# Substitutions in a minibinder against a DipZ domain

A phenylalanine near the end of the target's chain offers a binder both a backbone to pair with and an aromatic ring to rest against. It belongs to a DipZ thioredoxin-like C-terminal domain-containing protein from Alphaproteobacteria, paired here with a 64-residue minibinder. All structures and outcomes are computed, and none is confirmed by experiment.

Target: MHERPRAELQIRNRLRPNAYRPKGDWTVCKDNATLNQPGGAITCRFHARDLHLVLGPSADDKPPRFKVLVDGKAPGADHGAYIDENGDGTMSDQRLYQLVRQSGAVGGRLFEIQFLDVGAQAFAFTFG

Starting binder: GIIIQEFQHEFFKNGEIVSSNASIPLDLSKEEVTVELELDDGSKAKETLKKEKDGFLPIDLKLV

The binder's first strand runs along target Phe123 to Phe127, while its fifth lies against target His52, Val54 and Leu96. Each trial modifies the baseline, the best design so far.

## Q8M/G15L

How does Q8M/G15L rate for binding?

Very harmful, by prediction. Binder Gln8, in the first strand, pairs backbones with target Phe127, and loop Gly15 grazes the target. Leucine may strain a loop that relies on glycine's flexibility, but the variant cannot be placed reliably, leaving the cause open.

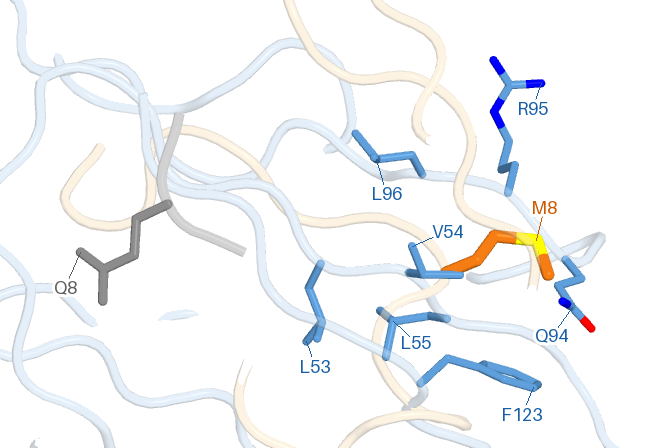
Q8M laid onto the earlier pose, with the old side chain gray, the new one orange and target residues, including Val54, Leu96 and Phe123, blue. Dashes in these pictures mark polar contacts in a single prediction; a bond that most other predictions lack is treated as absent in the text.

## E10K/P58D

What would you expect from E10K/P58D?

Expect far weaker binding, with no dependable pose. First-strand binder Glu10 forms a salt bridge with target Arg16, and fifth-strand Pro58 rests against target His52 and Leu96. Lysine may repel the arginine, and aspartate may sit poorly beside leucine.

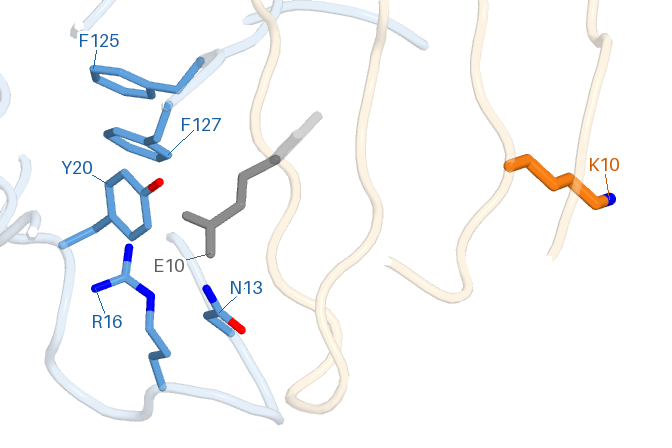
E10K overlaid on the earlier pose, with target Asn13, Arg16 and Tyr20.

## P58G/I59P

What is the likely effect of P58G/I59P?

A large predicted loss, leaving the binder's position uncertain. Glycine removes the ring that meets target His52 and Leu96. Binder Ile59 only brushes that leucine, but proline there could distort the fifth strand.

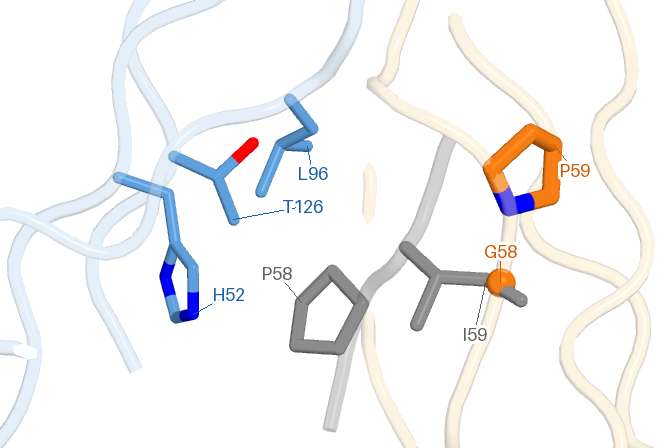
P58G/I59P overlaid on the earlier pose, with target His52, Leu96 and Thr126.

## E10L/K13R

Would E10L/K13R destabilise the complex?

No, it is predicted to be more stable, and both substitutions enter the baseline. Binder Leu10 gives up glutamate's polar links to target Asn13, Arg16 and Tyr20, keeps its backbone pairing and nestles against target Asn18, Phe125 and Phe127. Those rings plausibly suit a nonpolar neighbour.

First-strand position 13 stays peripheral, while binder His9 and Glu47 gain hydrogen bonds to target Thr126. Neither substitution is tested alone.

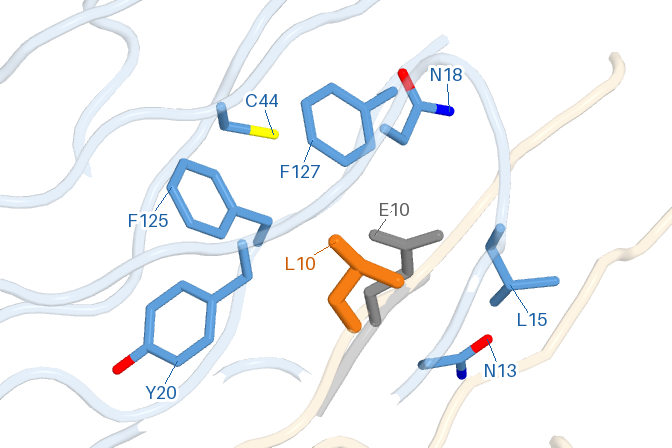
E10L with target Asn18, Tyr20, Phe125 and Phe127.

## E6N

If E6N were the only change, would binding stay the same?

Yes, predicted binding is about the same, and the baseline stands. Glutamate and asparagine at this first-strand position both merely skim target Phe127 and Gly128.

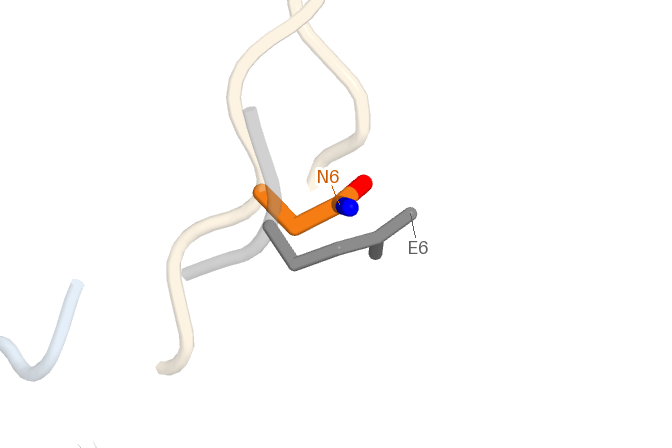
E6N, with no target residue near enough to draw.

## H9Y/N14I

How would you rate H9Y/N14I?

Very harmful, with no reliable placement predicted. First-strand binder His9 hydrogen-bonds to target Thr126, and loop Asn14 bonds through its backbone to target Cys29 and Lys30. Tyrosine may crowd the threonine, or branched isoleucine may reshape the loop.

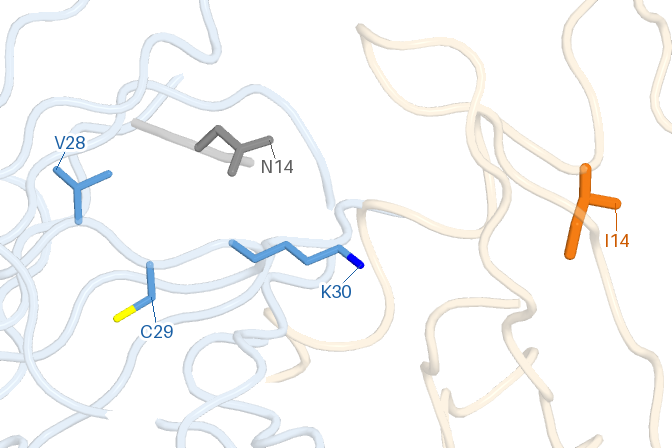
N14I overlaid on the earlier pose, with target Val28, Cys29 and Lys30.

## F12I/I59H

What should happen with F12I/I59H?

Expect weaker binding. First-strand binder Phe12 touches target Leu9 and Asn32; isoleucine loses the former but reaches target Tyr20 and Ala122. Binder His59 adds a hydrogen bond to target Gln98. Meanwhile, binder His9 and Glu47 lose their bonds to target Thr126, which may outweigh the gains.

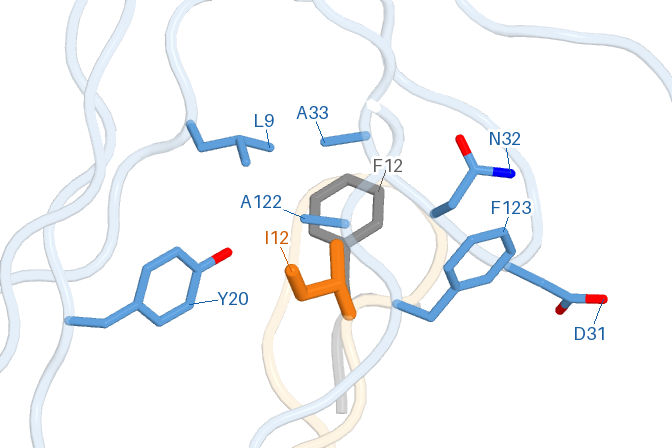
F12I with target Leu9, Tyr20, Asn32 and Phe123.

## L10I/D60L

What is L10I/D60L likely to do?

A steep loss is predicted. Binder Ile10 keeps its backbone bond to target Phe125 but no longer packs against that residue or target Asn18, suggesting that branching matters. Fifth-strand position 60 hardly reaches target Leu96 either way, though its lost charge could contribute.

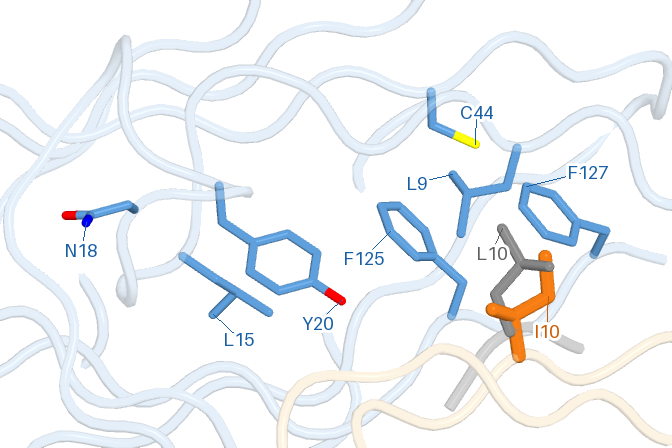
L10I with target Asn18, Phe125 and Phe127.

## F7Q/F12Y

Would F7Q/F12Y make the complex less stable?

Yes, far less in the prediction, which settles on no clear pose. Glutamine removes a first-strand ring lying against target Gly128. Tyrosine adds a hydroxyl that may fit poorly near target Leu9 and Asn32. Either could be responsible.

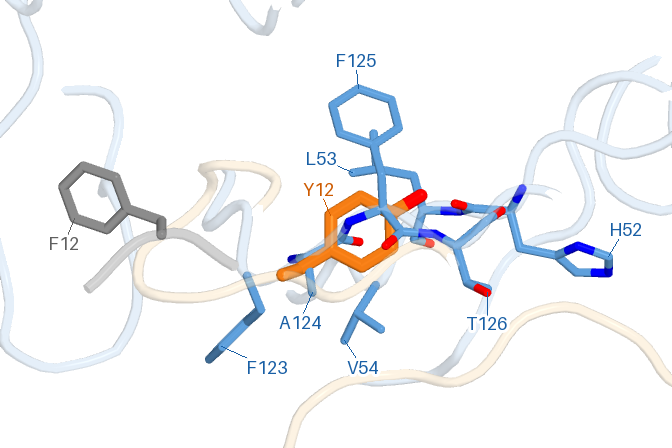
F12Y overlaid on the earlier pose, with target Val54, Phe123 and Phe125.

## I17L

With I17L alone, would binding be unchanged?

No, it is predicted to increase, and I17L joins the baseline. In the second strand, leucine keeps isoleucine's contact with target Tyr20 and also reaches target Leu9. Moving the branch outward apparently suits this hydrophobic patch. Binder Asn14 also gains packing against target Lys30.

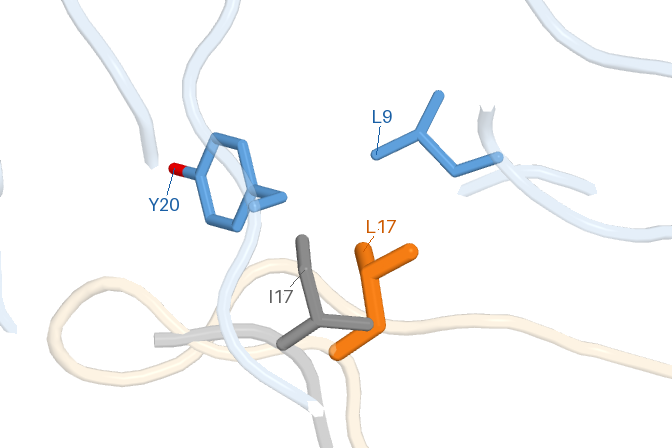
I17L with target Leu9 and Tyr20.

## R13Y/L57F

How does R13Y/L57F rate?

Very harmful, by prediction, and the pose becomes uncertain. Binder Arg13 only grazes target Cys29 and Lys30, as fifth-strand Leu57 does target Asp50, Gln98 and Arg101. Such faint contacts do not explain the loss.

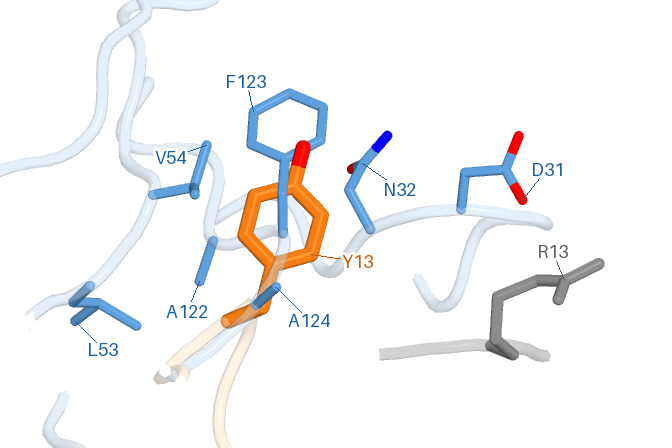
R13Y overlaid on the earlier pose, with target Asp31, Asn32 and Ala122.

## E47Y

What would you expect of E47Y?

Expect much weaker binding. Fourth-strand binder Glu47 scarcely meets target Thr126 in this baseline, whereas tyrosine hydrogen-bonds to it. However, binder Pro58 loses its packing against that threonine, and binder Asn14 against target Lys30. The bulky ring may win its bond by displacing other contacts.

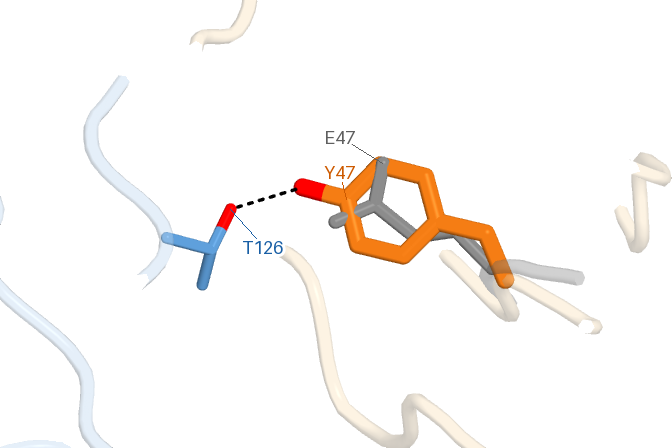
E47Y with target Thr126.

## P58F

What effect is P58F likely to have?

A large predicted loss, without a trustworthy pose. Binder Pro58 fits against target His52, Leu96 and Thr126. Phenylalanine is also nonpolar, so proline's compact shape or backbone constraint probably matters.

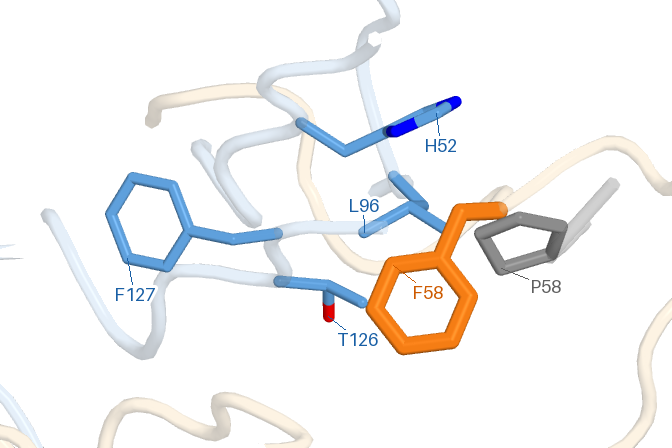
P58F overlaid on the earlier pose, with target His52, Leu96 and Thr126.

## F12M

Would you expect F12M to destabilise the complex?

Yes, modelled stability falls. Methionine retains most of binder Phe12's neighbours, including target Tyr20, Phe123 and Phe125, but loses target Ala124. Binder Leu17 also parts from target Leu9. A flexible chain seems to fill this space less well than a flat ring.

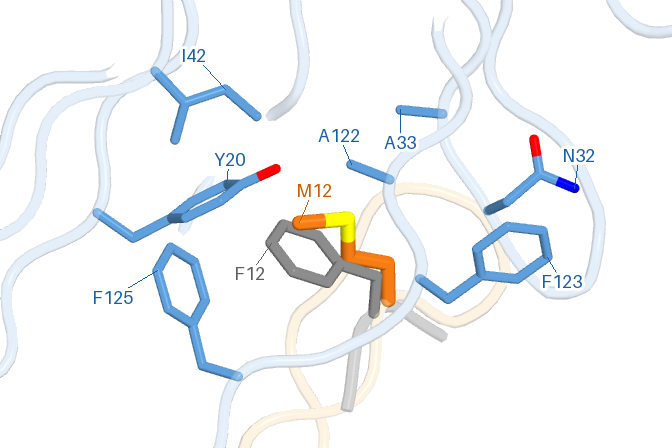
F12M with target Tyr20, Asn32, Phe123 and Phe125.

## A22I/L57F

If A22I/L57F were the only difference, would binding hold steady?

No, it is predicted to drop sharply. Second-strand position 22 has no lasting target contact before or after, and binder Phe57 only brushes target Arg101. Binder Asn14 and Leu17 lose packing against target Lys30 and Leu9, respectively, suggesting an indirect effect.

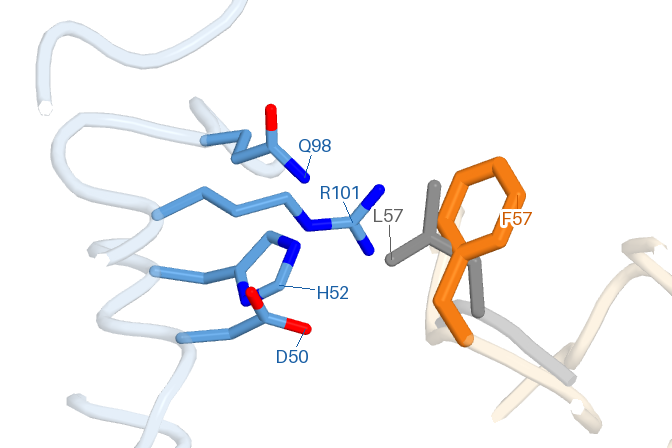
L57F with target Asp50, His52, Gln98 and Arg101.

## G15A/L57F

How would you judge G15A/L57F?

Very harmful, with no convincing arrangement predicted. Binder Gly15 makes a backbone hydrogen bond with target Tyr20, and even alanine might disturb that loop. Every variant carrying L57F fares badly too, but none isolates it.

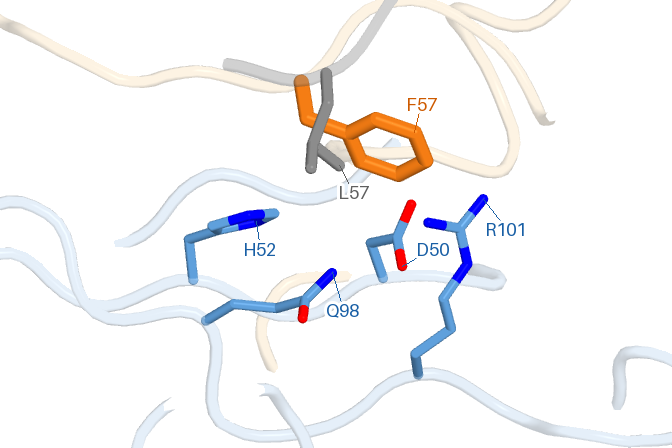
L57F overlaid on the earlier pose, with target Asp50, Gln98 and Arg101.

## E6N/R13K

What should E6N/R13K bring?

Expect stronger binding; both substitutions are kept. Binder Glu6 forms a salt bridge with target Arg4 in this baseline, which asparagine gives up. Restored binder Lys13 stays marginal, while binder Leu61 gains contact with target Thr126. The local contacts do not explain the gain, and E6N's neutrality on an earlier baseline cannot settle the credit.

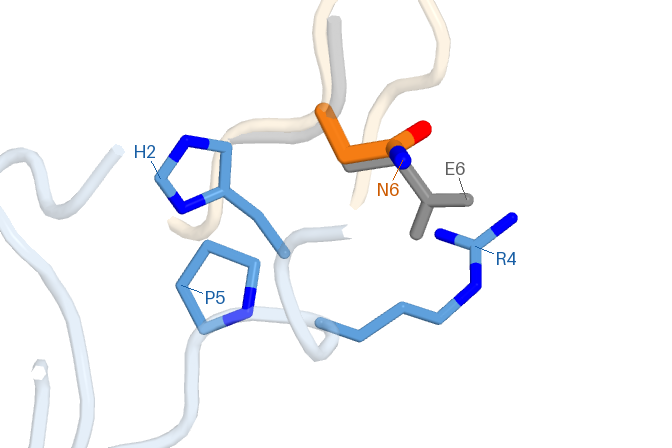
E6N with target His2, Arg4 and Pro5.

## The resulting design

The best design carries E6N/E10L/I17L and is predicted to bind far better than the start, with a confidently modelled interface.

Final binder: GIIIQNFQHLFFKNGELVSSNASIPLDLSKEEVTVELELDDGSKAKETLKKEKDGFLPIDLKLV

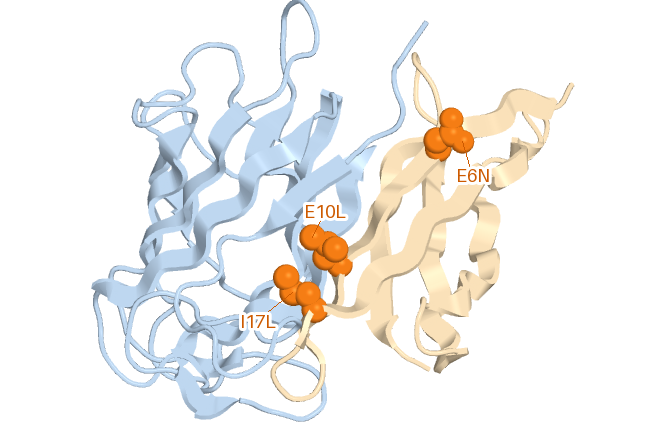
The final complex, with the target pale blue, the binder pale orange and side chains differing from the start as orange spheres.

## What does this target want from a binder?

The predictions favor a strand whose positions 8, 10 and 12 pair backbones with target Phe127, Phe125 and Phe123. Nonpolar shape appears to matter: they favor phenylalanine at binder position 12, leucine at 17 and, less directly shown, leucine at 10.

Alongside, compact binder Pro58 and aliphatic Leu61 cover target His52, Val54, Leu96 and Thr126. Binder Asn14 holds the target loop at Cys29 and Lys30 through its backbone, and acidic binder Asp54, never varied, pairs with target Arg101.

The predictions disfavor large rings at binder positions 47 and 58. Paired substitutions also caution against phenylalanine at 57 and against replacing binder Asn14 or Gly15. A new hydrogen bond appears to be a poor trade when established contacts are lost with it.